Client: The target is a bacterial dodecin flavoprotein: MDRVYKKIEIVGISNKSFEDAVKNAIEKASKSLHGLAWFEITEQHGRIDNGKIAEFQVVLKVAFKLDE

The starting nanobody, numbered sequentially along its chain, is: EVQLLESGGGLVQPGGSLRLSCAASGRTSGLQSMGWFRQAPGKGREFVATIATSLDLTYYGDSVKGRFTISRDNSKNTAYLQMNSLRAEDTAVYYCAAGRGILFDDDAEDAVAYWGQGTQVTVSS

Folding the sequences together gives this model.
Amino acid sequence: MDRVYKKIEIVGISNKSFEDAVKNAIEKASKSLHGLAWFEITEQHGRIDNGKIAEFQVVLKVAFKLDE
Amino acid sequence: EVQLLESGGGLVQPGGSLRLSCAASGRTSGLQSMGWFRQAPGKGREFVATIATSLDLTYYGDSVKGRFTISRDNSKNTAYLQMNSLRAEDTAVYYCAAGRGILFDDDAEDAVAYWGQGTQVTVSS
């Protein structure tokens, strides 16, 4: 069978780091989707509150194999 | 375009160690990861390890987790794979792989943007 992948865009959020935001997003996506193979980081944002970074935000495009 | 120059590899006894290197040159600014896949005789390519180029993210294949460590030196655009506690089943050609995304599964070979030439690792008593 020819290989076909679907890509979805998701946003990861963390109050700790961009790395944790990525891990949160991938972990959550893995619970509802299977066959996750790679992801691309497309955006990194932060929310500032009282002069401090309150949130680290990452936008990912996650690729997973399309099931038969 | 990007060129991947691999080094390291060779023959080692079980329980031994080897370190692979992969240096990237050219237009590397679009790469998000470097890592390795490996291919044993008669088998498909297997994901080994990946490291993100700009974040502290690493992923390992289940068969090497705890024994192999991937690292990078951004000043040299180089990734390293430290392979410890080597076993006969680690015998394979190891291919450096660079992607415009973070590659963390066997299927991610389809998203590899650039491949190295491959380096033979042989674990034999």
């Amino acid at each position: 069978m020819d290989r076909v992948y679907k890509k979805i865009e998701i946003v990861g959020i963390s109050n700790k780091s961009f790395e944790d935001a990525v891990k949160n997003a991938i972990e959550k996506a893995s619970k509802s989707l299977h066959g996750l193979a790679w992801f691309e980081i497309t955006e990194q944002h932060g929310r500032i509150d009282n002069g401090k970074i309150a949130e680290f935000q990452v936008v990912l495009k996650v690729a997973f194999k399309l099931d038969e | 375009e990007v060129q991947l120059l691999e080094s390291g590899g060779g023959l080692v006894q079980p329980g031994g160690s080897l370190r692979l290197s992969c240096a990237a040159s050219g237009r590397t600014s679009g790469l998000q990861s470097m890592g390795w896949f490996r291919q044993a005789p008669g088998k498909g390519r297997e994901f080994v390890a990946t490291i993100a180029t700009s974040l502290d993210l690493t992923y390992y294949g289940d068969s090497v987790k705890g024994r192999f460590t991937i690292s990078r030196d951004n000043s040299k655009n180089t990734a390293y794979l430290q392979m410890n506690s080597l076993r006969a089943e680690d015998t394979a050609v190891y291919y450096c792989a660079a992607g415009r995304g973070i590659l963390f599964d066997d299927d991610a070979e389809d998203a590899v943007a650039y491949w190295g030439q491959g380096t033979q690792v042989t674990v034999s008593s």

Consultant: All structures and binding changes discussed here are computed predictions, unconfirmed by measurement.

Client: What do I102S and F104L together do to complex formation?

Consultant: It is predicted to be strongly disfavoured. In the parent sequence, these CDR3 residues form backbone hydrogen bonds with a target strand, Ile102 to Phe39 and Phe104 to Ala37, while their side chains cover Leu36 through Phe39 and Ile41. The variant cannot be placed reliably on the target. Serine may leave that hydrophobic surface uncovered, but neither mutation is isolated.

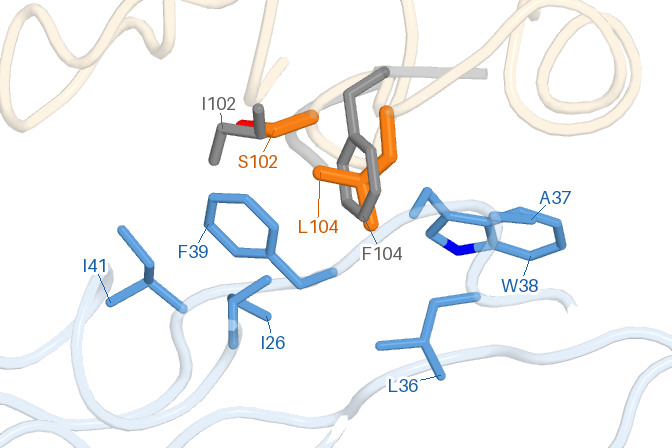
I102S and F104L near the target's Ala37, Phe39 and Ile41, with old side chains gray, new ones orange and target residues blue. The close-ups each come from a single predicted structure, whose polar contacts are dashed; the description keeps to bonds found in a majority of the models.

Client: Imagine a version differing only by F104I. How would its affinity compare?

Consultant: Predicted affinity is higher, so this becomes the parent sequence. Isoleucine keeps the backbone bond to the target's Ala37 and the packing on Ala37 and Phe39, but gives up Leu36 and Trp38. The binder's Ala108 also loses its Trp38 contact. These losses don't explain the gain, though an aliphatic side chain may fit more comfortably than a ring.

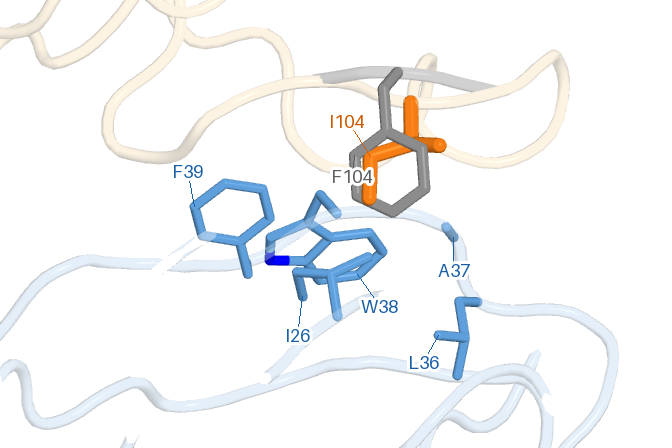
F104I beside the target's Leu36, Ala37, Trp38 and Phe39.

Client: Would D105Y tighten or loosen the grip?

Consultant: Loosen it, in the prediction. Asp105 in CDR3 rests against the target's Ala37, whereas tyrosine lies on Leu36. The binder's Ile104 and Ala108 gain contacts with the target's Ile26 and Ala37, respectively, to no overall benefit. Perhaps a bulky ring is awkward where the target's loop meets its strand.

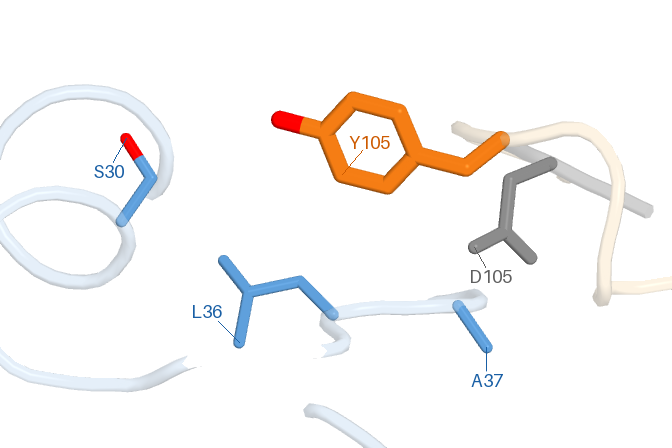
D105Y near the target's Ser30, Leu36 and Ala37.

Client: Is A111L favourable for binding?

Consultant: No, it is predicted to be unfavourable. Both alanine and leucine at this CDR3 position touch the target's Trp38. The binder's Ala108 regains that ring, but Gln32 in CDR1 loses the target's Glu40. The larger side chain may shift how the nanobody sits.

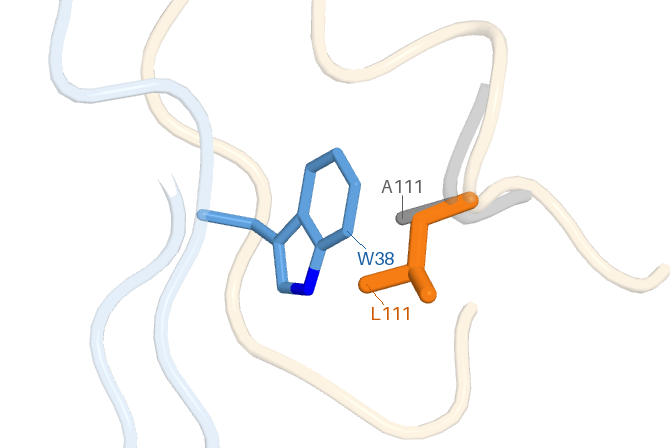
A111L against the target's Trp38.

Client: Would a variant with L57M, I104F and D105M bind weaker or stronger than the parent sequence?

Consultant: Weaker, the prediction suggests. In CDR2, Met57 keeps leucine's contacts with the target's helix at Glu19, Val22 and Lys23, and adds Phe39. Phe104 regains Leu36 and Trp38 but loses Phe39, and Met105 only grazes Ala37. The binder's Leu55 and Asp110 also lose packing on the target's Phe18 and Arg3, respectively. Restoring phenylalanine plausibly contributes, since isoleucine fared better in the direct comparison.

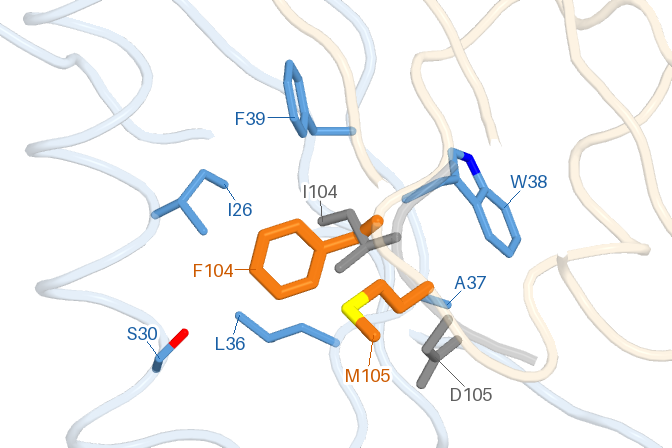
I104F and D105M along the target's Leu36, Ala37, Trp38 and Phe39.

Client: How does L55G affect complex formation?

Consultant: It is predicted to be disfavoured. Leu55 in CDR2 bridges the target's helix and strand, touching Phe18, Glu19 and Ile41. Glycine holds none of these, and the binder's neighbouring Asp56 loses its backbone bond and packing with Glu19. Although the binder's Leu57 gains Phe39, removing this hydrophobic support probably unsettles the loop.

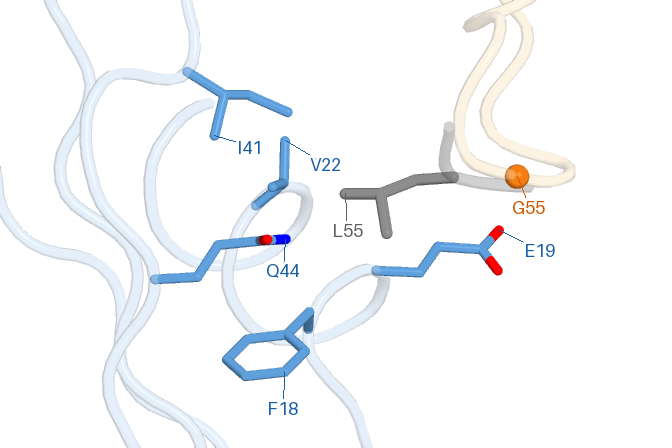
L55G near the target's Phe18, Glu19 and Ile41.

Client: How would affinity compare with both D105N and A108L?

Consultant: It is predicted to be much lower. Asn105 trades packing on the target's Ala37 for a hydrogen bond to the Leu36 backbone. Leu108 packs on Ala37, where alanine only brushed Ala37 and Trp38. The binder's Leu57 and Ile104 gain contacts too, so the contacts don't account for the drop. Crowding by leucine is possible, but the two effects can't be separated.

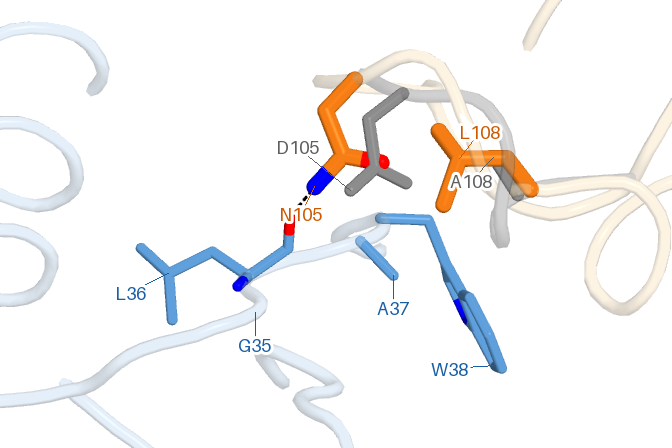
D105N and A108L around the target's Leu36, Ala37 and Trp38.

Client: Would L57W, I104R and A111M tighten the grip or loosen it?

Consultant: They are predicted to loosen it greatly, leaving no dependable bound arrangement. The parent sequence has Leu57 on the target's helix, Ile104 on Ala37 and Phe39, and Ala111 on Trp38. All three replacements are larger, and arginine brings charge to a hydrophobic patch, so any of them could be responsible.

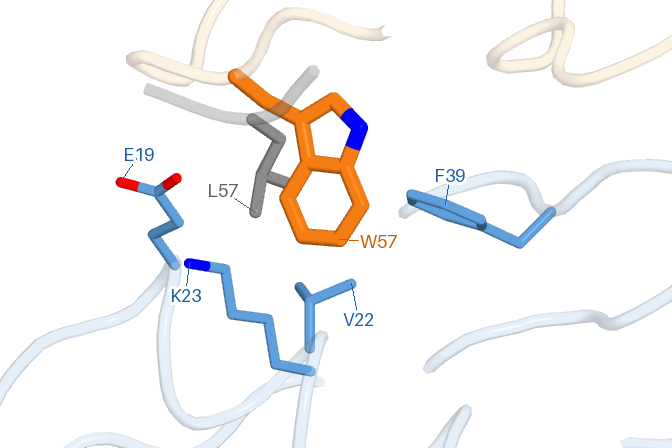
L57W by the target's Glu19, Val22, Lys23 and Phe39.

Client: Are D56S and D105S a favourable pair?

Consultant: Yes, they are predicted to favour binding, and both join the parent sequence. Ser56 keeps aspartate's backbone bond and packing with the target's Glu19, while removing a negative charge beside that glutamate. Ser105 swaps packing on the target's Ala37 for a hydrogen bond to the Leu36 backbone. Either could help, although Asn105 made that bond in a much poorer variant, so the bond alone guarantees nothing.

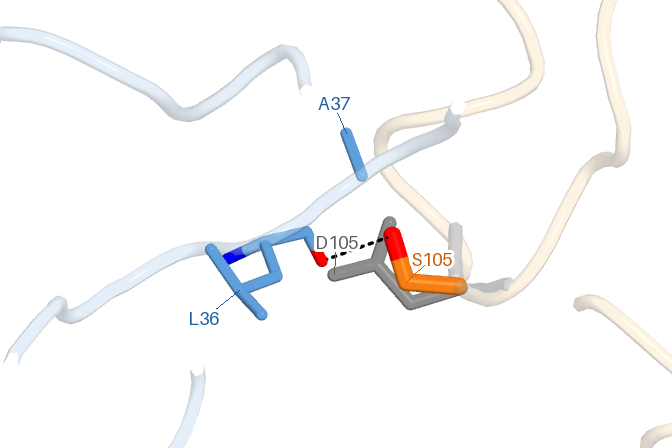
D105S beside the target's Leu36 and Ala37.

Client: Would the G101F variant bind weaker or stronger?

Consultant: Weaker, according to the prediction. Gly101 in CDR3 scarcely reaches the target's Phe39 and Glu40, while phenylalanine packs on Trp38 and Glu40. The binder's Ala108 gains Trp38, but Gln32 loses its packing on the target's Ile41. The ring may take up more room than this spot comfortably offers.

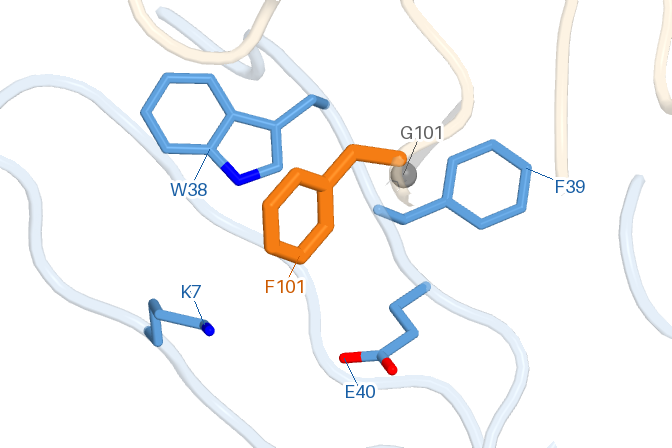
G101F near the target's Lys7, Trp38, Phe39 and Glu40.

Client: What happens to complex formation with S56T and S105V?

Consultant: It is predicted to be strongly disfavoured. Thr56 retains the backbone bond to the target's Glu19 but loses the packing. Val105 exchanges serine's bond to Leu36 for packing on Leu36 and Ala37 and a backbone bond to Ala37. The binder's Ile104 shifts from Leu36 towards Ile26 and Trp38. Further along CDR3, Asp107 loses packing on the target's Tyr5, and Asp110 its hydrogen bond to that tyrosine. These beta-branched replacements may distort their loops.

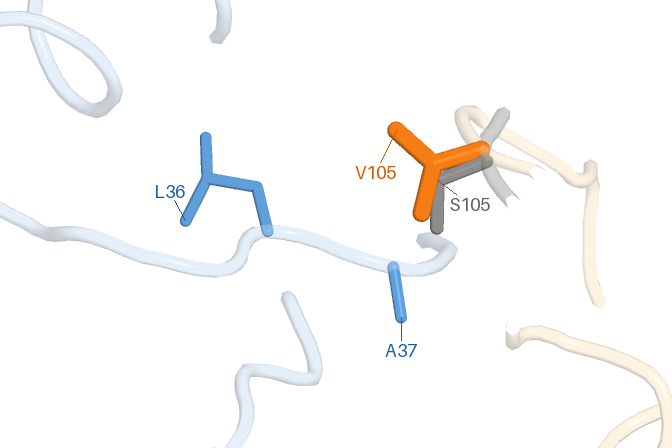
S105V against the target's Leu36 and Ala37.

Client: Imagine the parent sequence with L55F, I104V and S105D. How would its affinity compare?

Consultant: Lower affinity is expected. Phe55 touches the same target residues as leucine, and Val104 keeps isoleucine's contacts with Leu36, Ala37 and Phe39. However, Asp105 gives up the Leu36 hydrogen bond for packing on Ala37, and the binder's Ser56 loses its hold on the target's Glu19. Those losses could explain the result, without singling out one mutation.

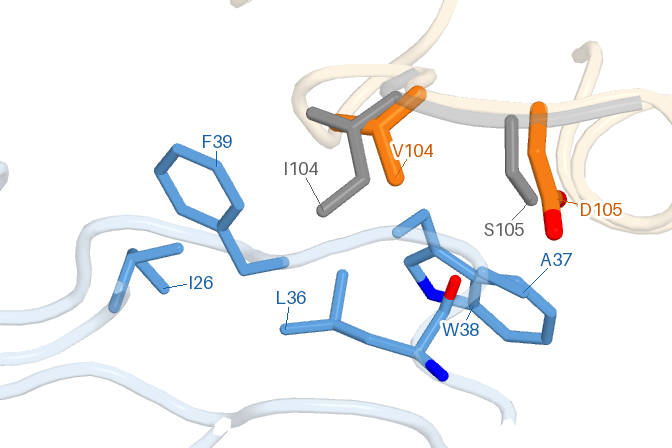
I104V and S105D near the target's Leu36, Ala37 and Phe39.

Client: Do Y59D and A111V tighten or loosen the grip?

Consultant: The predicted grip is far looser. Tyr59 in CDR2 packs on the target's Phe39, while aspartate makes no lasting contact. Val111 still touches Trp38. Despite some new packing by the binder's Leu57 and Ile104, Ser105 and Asp107 lose their hydrogen bonds to the target's Leu36 and Tyr5, respectively. Replacing an aromatic partner with a charge is probably costly, and enlarging position 111 was already unfavourable with leucine.

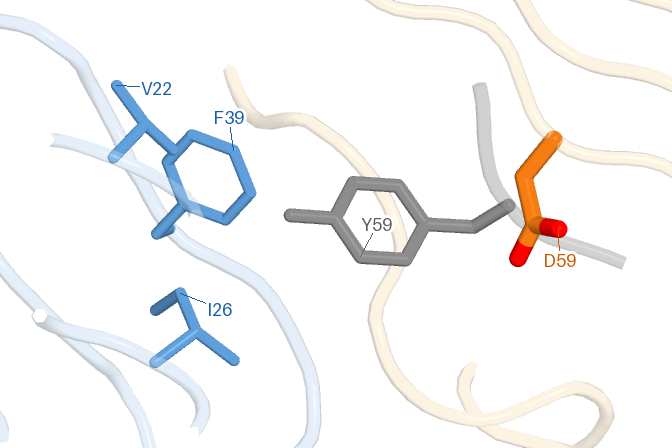
Y59D near the target's Val22, Ile26 and Phe39.

Client: Is the combination of G99A, G101A and I104L favourable?

Consultant: Yes, the prediction is favourable, and all three enter the parent sequence. Position 99 in CDR3 has no stable target contact before or after. Ala101 packs on the target's Trp38, which glycine did not reach. Leu104 keeps isoleucine's contacts and adds Trp38, and the binder's Ala108 and Asp110 also gain that ring. Better enclosure of the tryptophan, or a stiffer loop with fewer glycines, may explain it. Leucine's presence here also points towards I102S as the problem when it accompanied F104L.

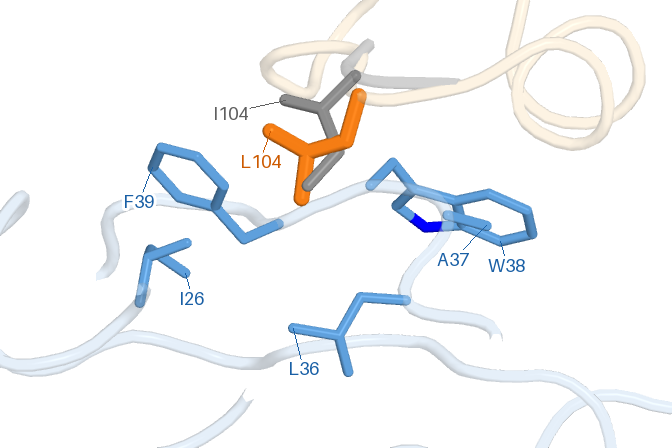
I104L along the target's Leu36, Ala37, Trp38 and Phe39.

Client: Would the S56H variant bind weaker or stronger?

Consultant: Probably neither; predicted binding is roughly equal, and Ser56 stays. Histidine preserves both the packing and the hydrogen bond with the target's Glu19. That bond uses the binder's backbone, which may be why quite different side chains can serve.

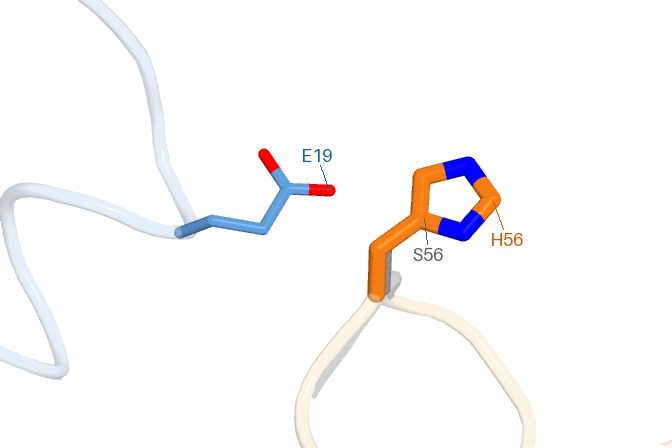
S56H beside the target's Glu19.

Client: What do R100H, L104N and S105G do to complex formation?

Consultant: It is predicted to be disfavoured. His100 in CDR3, like arginine, hardly meets the target's Glu40. Asn104 retains the backbone bond to Ala37 but loses all of leucine's packing, and Gly105 loses the bond to Leu36. The binder's Gln32 and Ala101 gain Glu40, while Ala108 loses Trp38. This suggests that backbone pairing needs hydrophobic cover, though the mutations aren't separated.

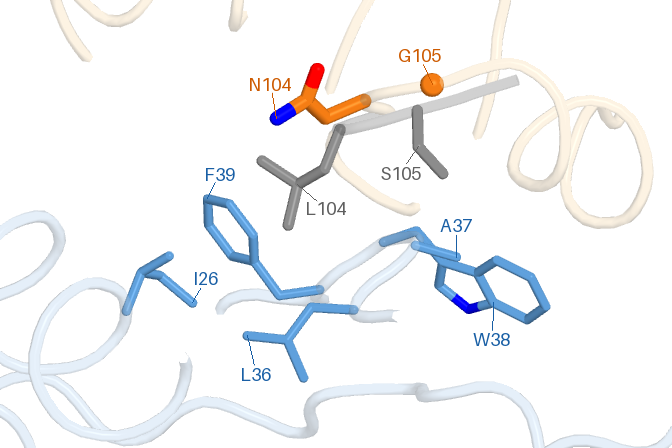
L104N and S105G near the target's Leu36, Ala37, Trp38 and Phe39.

Client: Which design is best overall?

Consultant: The one carrying D56S, G99A, G101A, F104L and D105S, which is predicted to bind far better than the start, with a confidently modelled interface: EVQLLESGGGLVQPGGSLRLSCAASGRTSGLQSMGWFRQAPGKGREFVATIATSLSLTYYGDSVKGRFTISRDNSKNTAYLQMNSLRAEDTAVYYCAAARAILLSDDAEDAVAYWGQGTQVTVSS

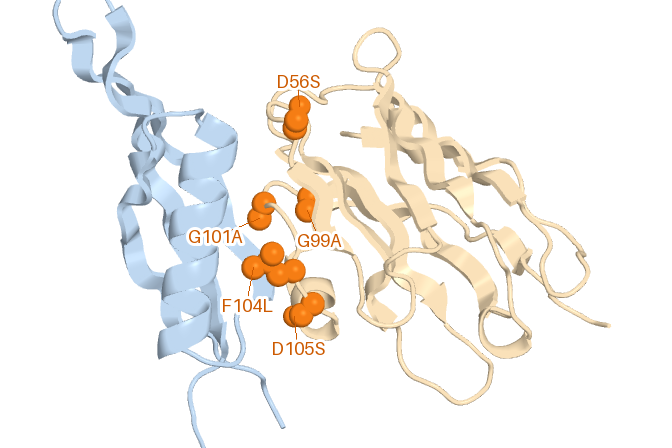
The whole final complex, with the target pale blue, the binder pale orange and side chains that differ from the start as orange spheres.

Client: What does this target want from a binder?

Consultant: The predictions favour a CDR3 that pairs with the target's strand at Ala37 and Phe39 and covers it with aliphatic side chains, Ile102 and leucine or isoleucine at 104. Small alanines at binder positions 101, 108 and 111 surround the target's Trp38, and Ser105 bonds to the Leu36 backbone. The binder's Asp107 and Asp110 form salt bridges with the target's Lys65 and Arg3, respectively, and both contact Tyr5, while Gln32 bonds to the Ile41 backbone. None of these three was varied.

In CDR2, the predictions favour hydrophobic Leu55 and Leu57 against the target's helix, aromatic Tyr59 on Phe39, and serine or histidine at 56 beside Glu19. They argue against bulk at binder positions 101, 105 and 111, and against stripping the side chain from 55. With less certainty, because those mutations came in combinations, they also disfavour enlarging 108 and placing polar or charged replacements at 59, 102 or 104.